The target was a DUF1844 domain-containing protein from a Planctomycetota bacterium.

Target sequence: MSDEQQIPEASFLTVVYTLATQAMIALGEIPNPMTGKTAMDPRQARWHIDSLLIIRDKTRGNLTEEEEQGLANALSQVQLTYVEKTRNTATPVPDAETTPDDDGSEEANE

Starting nanobody, numbered sequentially along the chain: QVQLVESGGGSVQAGGSLRLSCAASGRTSSTYYMAWFRQAPGKERENVAVINLILGSTYYAESVKGRFTISRDNAKNTVYLQMNSLKPEDTAVYYCAAQGIIYDGGRVGLSPWYWGQGTQVTVSS

The predicted pose of the binder on its target:
């Protein structure tokens, strides 16, 4: 058996898990197997997430229950991770719509 | 689980060539990446070359680029490392390694690297 299956057997879920894993690598959650290091590349992560979303839309109504569940779970994982990783890198800014420059002009009142 | 057996190591003069082979057997159906690592005495194990078994794309450490080539035999669960223009600093134990994609409890991830036992390469000046 091992000599006739040198690579993973192709299936819908194999494609899904490969794209999701690539997204997780691009989010720095999984070390890149090619370099052994973690690195954050949100643009690449978005590309893989968008690819999964396209696949979901194009296969609607044409998946087994197992395939639907696997896709939904993989999407939930990568989308939640994307939000966490991109929000955690953002510097908090005042929410105020017209907040003036806090370090100078408005601070002149105080 | 996957079993990895390296062969093709040996001694060679600087400037020479060697070809390492890694035969994979057992459970290979979940293996997505195969790689060669090396470890010189007193040094940490380092990545030398990686191949993505699905896409065929490859990666090389900067120290071996242009001299080493990783490839696979589609008909035999075997990955190769062709090593040309060898230098004394290439002296090390070379390990074949495999890694797969796992899905567990609704989460995707990568397995740890699974290692072969290694084969010695010695390059004399």
């Amino acid at each position: 058996m091992s000599d006739e299956q040198q690579i993973p057997e192709a299936s819908f879920l194999t494609v899904v898990y490969t794209l999701a894993t690539q997204a997780m690598i691009a989010l720095g959650e999984i070390p890149n197997p090619m370099t052994g290091k973690t690195a954050m590349d949100p643009r690449q992560a978005r590309w893989h997430i968008d690819s999964l979303l396209i696949i979901r839309d194009k296969t609607r109504g044409n998946l087994t229950e197992e395939e639907e569940q696997g896709l939904a779970n993989a999407l939930s994982q990568v989308q939640l991770t994307y939000v966490e990783k991109t929000r955690n890198t953002a510097t908090p800014v005042p929410d105020a719509e017209t907040t003036p420059d806090d370090d100078g002009s408005e601070e002149a009142n105080e | 689980q996957v079993q990895l057996v390296e062969s093709g190591g040996g001694s060679v003069q600087a400037g020479g060539s060697l070809r390492l082979s890694c035969a994979a057997s057992g459970r290979t159906s979940s293996t997505y990446y195969m790689a060669w690592f090396r470890q010189a005495p007193g040094k940490e194990r380092e990545n030398v070359a990686v191949i993505n078994l699905i896409l065929g794309s490859t990666y090389y450490a900067e120290s071996v680029k242009g001299r080493f080539t990783i490839s696979r035999d589609n008909a035999k669960n075997t990955v190769y490392l062709q090593m040309n223009s060898l230098k004394p600093e290439d002296t090390a134990v070379y390990y074949c390694a495999a890694q797969g994609i796992i899905y567990d409890g609704g989460r995707v991830g990568l397995s740890p690297w699974y290692w072969g036992q290694g084969t010695q390469v010695t390059v004399s000046s």

All structures and binding outcomes described here were predicted by computation, and none was measured.

The first trial made T28->L in the binder's CDR1, where threonine hydrogen-bonded to the backbone of target Q5. The variant scored about level with the parent sequence and was not kept. Leucine made no lasting contact, so the lost bond seemed dispensable.

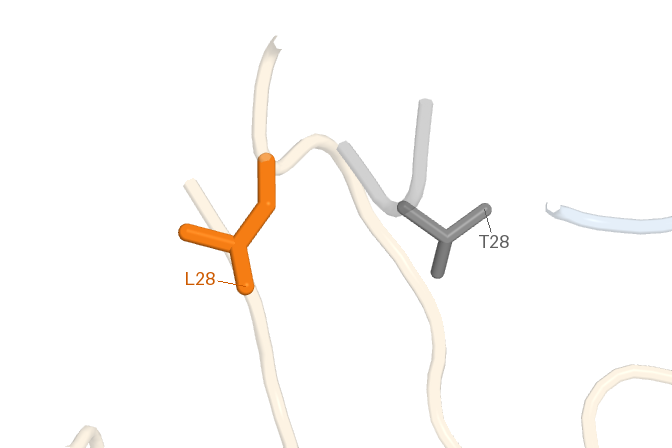
T28->L, with no target residue near enough to draw; close-ups show old side chains in gray, new ones in orange and target residues in blue. These views use one predicted model apiece and draw its polar contacts as dashes; a bond that most other predictions lack is treated as absent in the text.

The second trial combined L53->K in CDR2 with L110->A in CDR3. L53 grazed target Q6 and I7, while L110 rested against target T21, I30 and P33. The pair was strongly disfavored by the calculation and discarded. No reliable binding arrangement emerged. Either the new charge or the loss of nonpolar bulk could have been responsible.

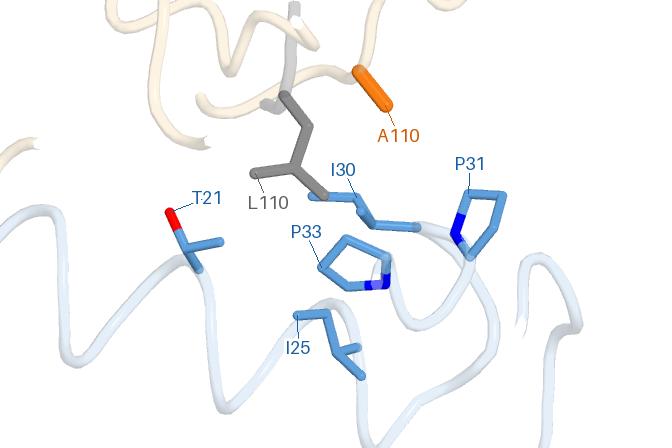
L110->A beside target T21, I25, I30, P31 and P33.

Next came S57->F in CDR2 and G106->T in CDR3, replacing residues that only brushed target M34 and target N73 and Q77, respectively. Predicted binding hardly changed, and the parent sequence stayed. Both new side chains remained peripheral, and gains elsewhere, binder L55 against target T18 and a hydrogen bond from binder Y59 to target Q22, brought no evident benefit.

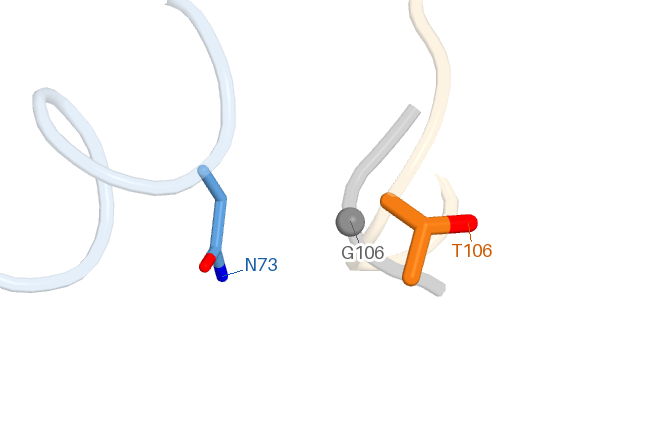
G106->T beside target N73.

V50->M altered a CDR2 valine that lay against target M34. This variant was predicted to bind better and became the parent sequence. Methionine reached both P33 and M34 of the target, suggesting that a longer, flexible, nonpolar side chain covered this hydrophobic loop more fully. Binder L55 also met target T18, while binder Y32 left target P8.

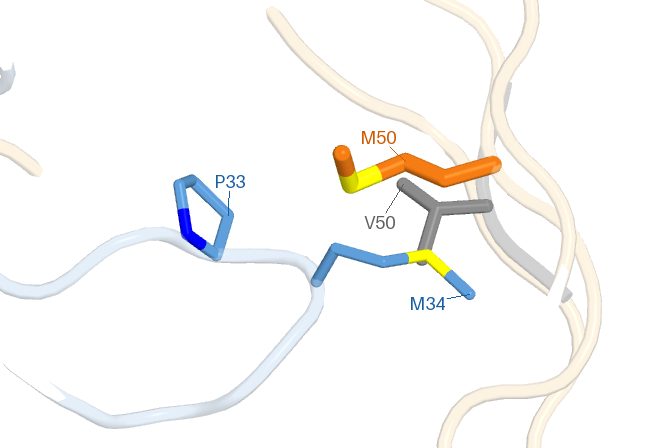
V50->M beside target P33 and M34.

The following trial replaced two binder tyrosines, through Y32->I and Y103->K. Y32, in CDR1, now touched target T18 and hydrogen-bonded to Q22; Y103, in CDR3, leaned on target Y17 and hydrogen-bonded to N73. The variant outperformed the parent sequence in silico, and both mutations were carried forward. I32 only skimmed T18, and K103 kept the Y17 contact without the hydrogen bond. These sparser contacts did not explain the gain.

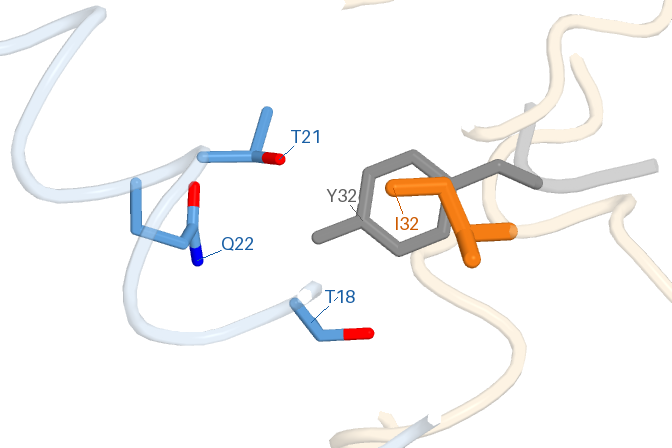
Y32->I beside target T18, T21 and Q22.

M50->E was then paired with G109->S in CDR3. The methionine covered target P33 and M34, and the glycine lay at the edge of target T21 and I30. The variant scored far below the parent sequence and was dropped. The binder adopted a different pose, with E50 forming salt bridges to target R56 and R60. A carboxylate probably suited the nonpolar loop poorly, although the serine may have contributed.

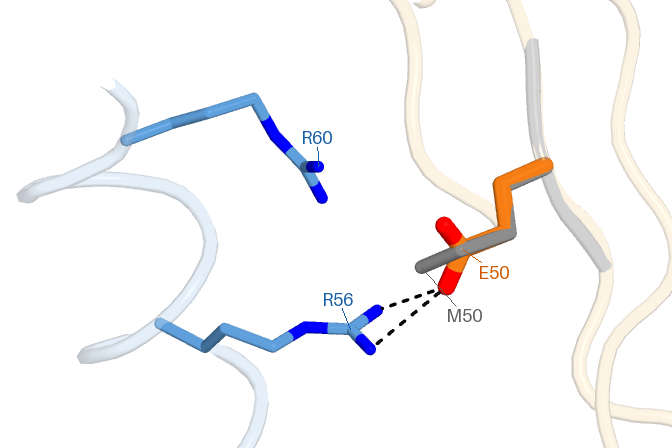
M50->E with target R56 and R60, the old binder overlaid on the new pose.

Another trial changed adjacent CDR3 residues, with G109->Q and L110->I. Both faced target T21 and I30, the glycine loosely and the leucine closely. The pair was predicted to bind much worse and was set aside. Isoleucine retained both contacts, while glutamine found no stable partner. The binder's loop may have needed glycine's backbone freedom or leucine's particular shape.

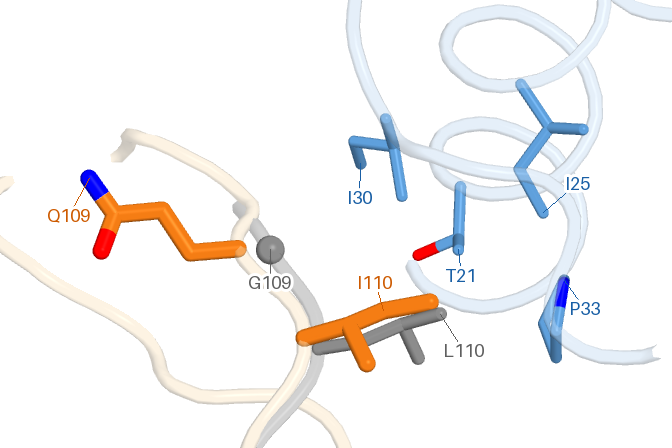
L110->I and G109->Q beside target T21, I25, I30 and P33.

K103->Y restored the binder's original tyrosine in place of a lysine lying along target Y17. The calculation had no clear preference, so lysine stayed. Tyrosine also contacted Y17, and binder T28 gained a bond to the backbone of target Q6. With the two residues performing alike, the earlier gain from replacing both tyrosines probably came from Y32->I.

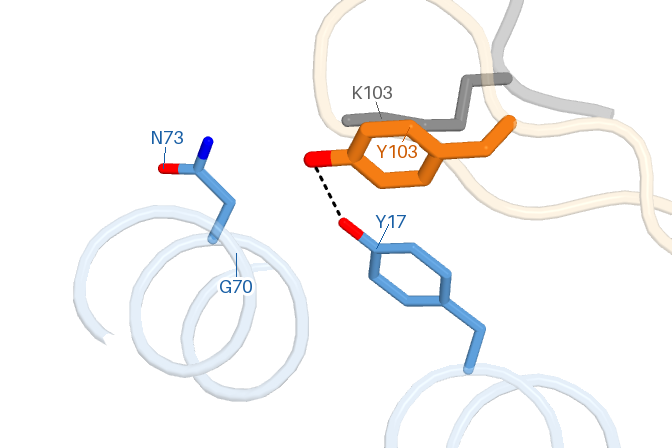
K103->Y beside target Y17, G70 and N73.

L53->V shortened a CDR2 side chain that by now sat against target I7. The variant scored about the same as the parent sequence and was not adopted. Valine still reached I7, although binder L55 lost target Q22. A smaller aliphatic residue appeared sufficient here.

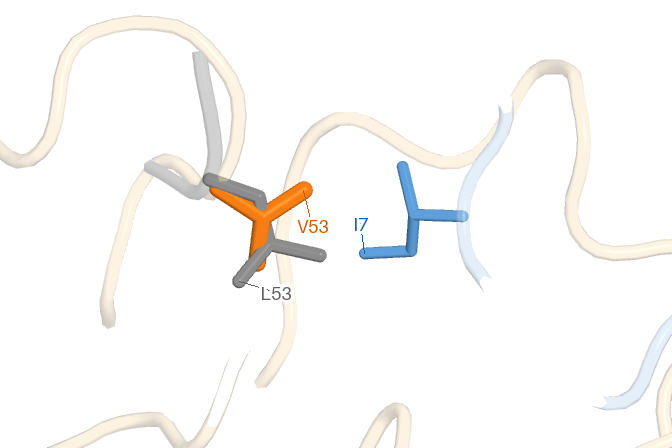
L53->V beside target I7.

The next trial joined I54->V in CDR2 with K103->Y. I54 contacted target T14 and T18, and K103 contacted target Y17. The combination was favored by the calculation and became the parent sequence. V54 settled against target P8 and T18, Y103 regained its hydrogen bond to target N73, and binder N77 lost a bond to the backbone of target I7. Since K103->Y alone had been neutral, valine was the likelier cause, perhaps fitting better between the target's N-terminal loop and helix.

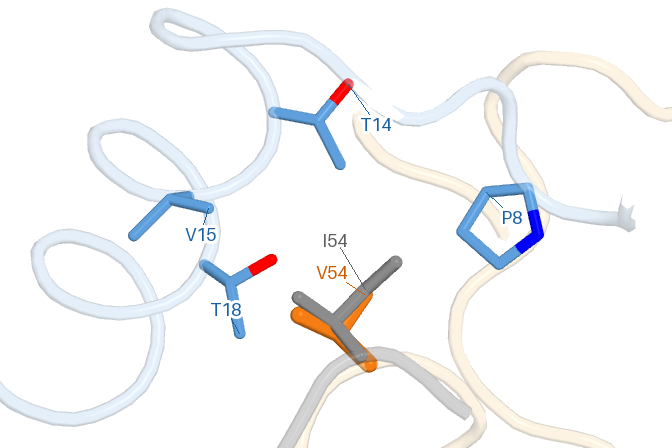
I54->V beside target P8, T14, V15 and T18.

V108->P changed a CDR3 residue whose side chain met target Y17 and A20 and whose backbone hydrogen-bonded to target Q77. It underperformed in silico, and valine was retained. Proline touched target A20, M24 and Q77 but lost Y17 and the hydrogen bond, and the bond from binder Y103 to target N73 also disappeared. Proline lacks a backbone NH and restricts loop geometry, either of which could explain the decline.

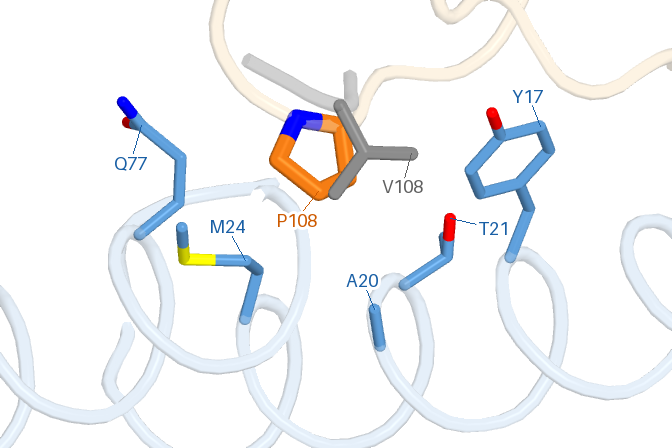
V108->P beside target Y17, A20, T21, M24 and Q77.

W113->E replaced a CDR3 tryptophan that lay against target P33. The mutation was heavily disfavored by the calculation and rejected. Glutamate held no consistent contact, and target T21 passed from binder L110 to I101. Aromatic rings pair well with proline, and a charged side chain presumably could not replace that broad surface.

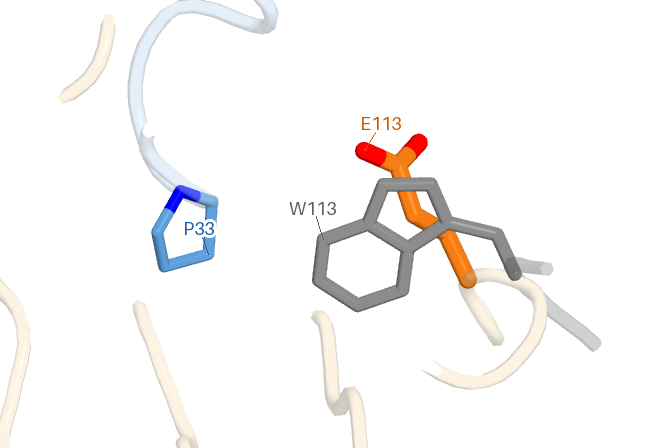
W113->E beside target P33.

Two CDR1 mutations followed, I32->K and Y33->R. I32 lightly touched target P8 and T18, while Y33 hydrogen-bonded to target Q22 and rested on P33. The variant scored far below the parent sequence, which was kept. The complex could not be modelled with confidence. Two positive charges may have been ill suited to this uncharged patch, though their separate effects were unknown.

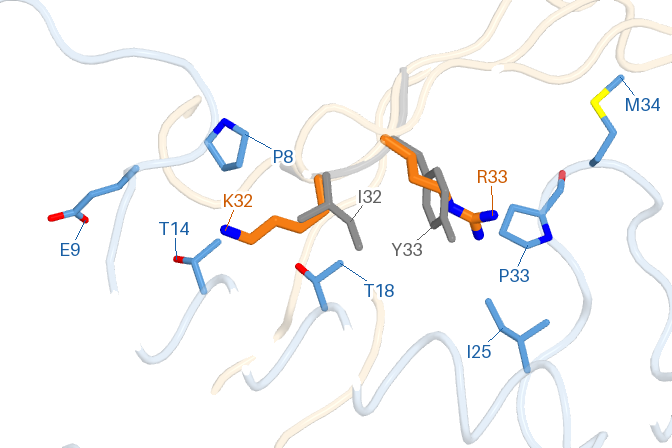
Y33->R and I32->K overlaid on the earlier pose, with target P8, E9, T14, T18, I25, P33 and M34.

V54->F put a ring in place of the binder valine between target P8 and T18. It was predicted to bind worse and was not kept. Phenylalanine contacted target T14 and T18 but missed P8, as isoleucine had. Together, these variants suggested that a compact side chain fitted the site best.

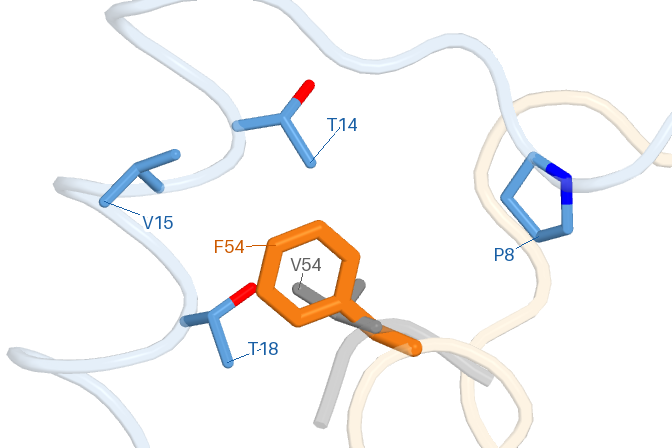
V54->F beside target P8, T14, V15 and T18.

Y103->L removed the binder tyrosine that leaned on target Y17 and hydrogen-bonded to N73. The variant scored above the parent sequence and replaced it. Leucine contacted both L13 and Y17 of the target, and the backbone of binder G105 took over bonding to N73. Binder I101 gained target T14, binder N77 bonded to the backbone of target Q5, and binder R107 left target Q77. Reaching the hydrophobic L13 may have given leucine its advantage over tyrosine and lysine.

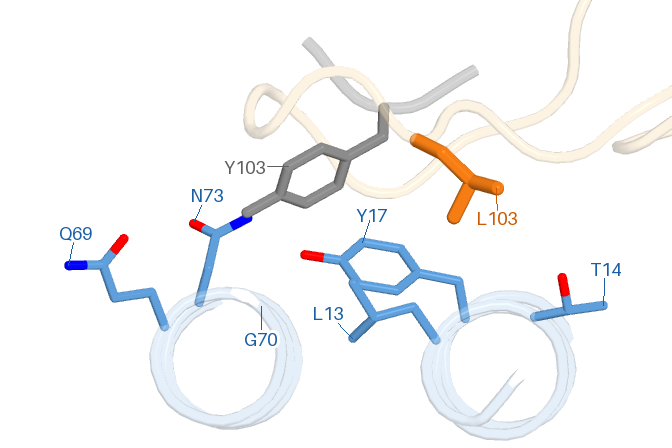
Y103->L beside target L13, T14, Y17, Q69, G70 and N73.

G106->Q added a side chain where the CDR3 backbone hydrogen-bonded to target N73 and Q77. Predicted binding was essentially unchanged, and glycine stayed. Q106 kept only the Q77 bond, while binder G105 gained a backbone bond to target Y17. As the threonine variant had hinted, this position seemed tolerant, probably because it interacted through its backbone.

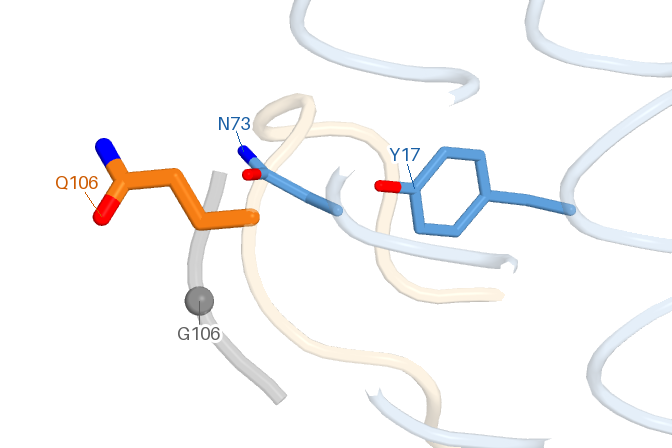
G106->Q beside target Y17 and N73.

Y33->F and M34->V were made together in the binder's CDR1. Y33 bonded to target Q22 and contacted P33, while binder M34 brushed target I7. The pair underperformed in silico and was discarded. F33 kept P33 but had no hydroxyl for Q22, and V34 made no persistent contact. Binder T28 and R72 also lost target I7, and binder S29 lost its backbone bond to target E9. The missing hydroxyl, a shift in CDR1 caused by valine, or both could have been responsible.

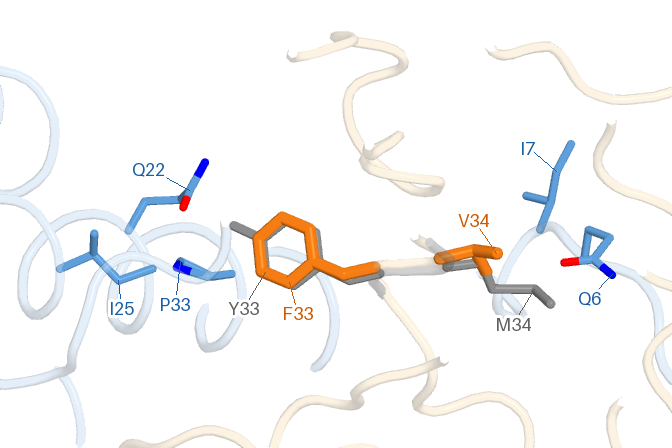
Y33->F and M34->V beside target Q6, I7, Q22, I25 and P33.

The best design overall carried Y32->I, V50->M, I54->V and Y103->L. It was predicted to bind far better than the starting nanobody, with a confidently modelled interface.

Final sequence: QVQLVESGGGSVQAGGSLRLSCAASGRTSSTIYMAWFRQAPGKERENVAMINLVLGSTYYAESVKGRFTISRDNAKNTVYLQMNSLKPEDTAVYYCAAQGIILDGGRVGLSPWYWGQGTQVTVSS

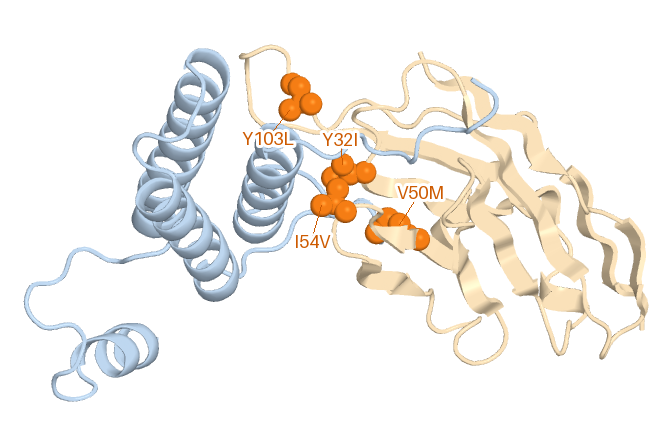
The final complex, with the target in pale blue, the binder in pale orange and side chains differing from the start as orange spheres.

Against this target, the predictions favored nonpolar side chains of well-matched size. The target's P33 and M34 loop was best served by a long hydrophobic residue at binder position 50 and a tryptophan at 113 against P33. Around target I7, P8 and T18, the preference was for aliphatic binder residues: isoleucine at 32, leucine or valine at 53, and a compact valine at 54. The helical face bearing target L13, Y17 and A20 suited leucine at binder position 103 and valine at 108, with CDR3 backbone hydrogen bonds to target N73 and Q77. Binder Y33, G109 and L110 also seemed worth preserving, although each was changed only alongside another mutation.

The predictions argued against a bulky ring at binder position 54, proline at 108 and glutamate at 113, and, on evidence from paired mutations only, against charges at 32, 33, 50 and 53. The substitutions tried at 28, 57 and 106 offered no computed advantage.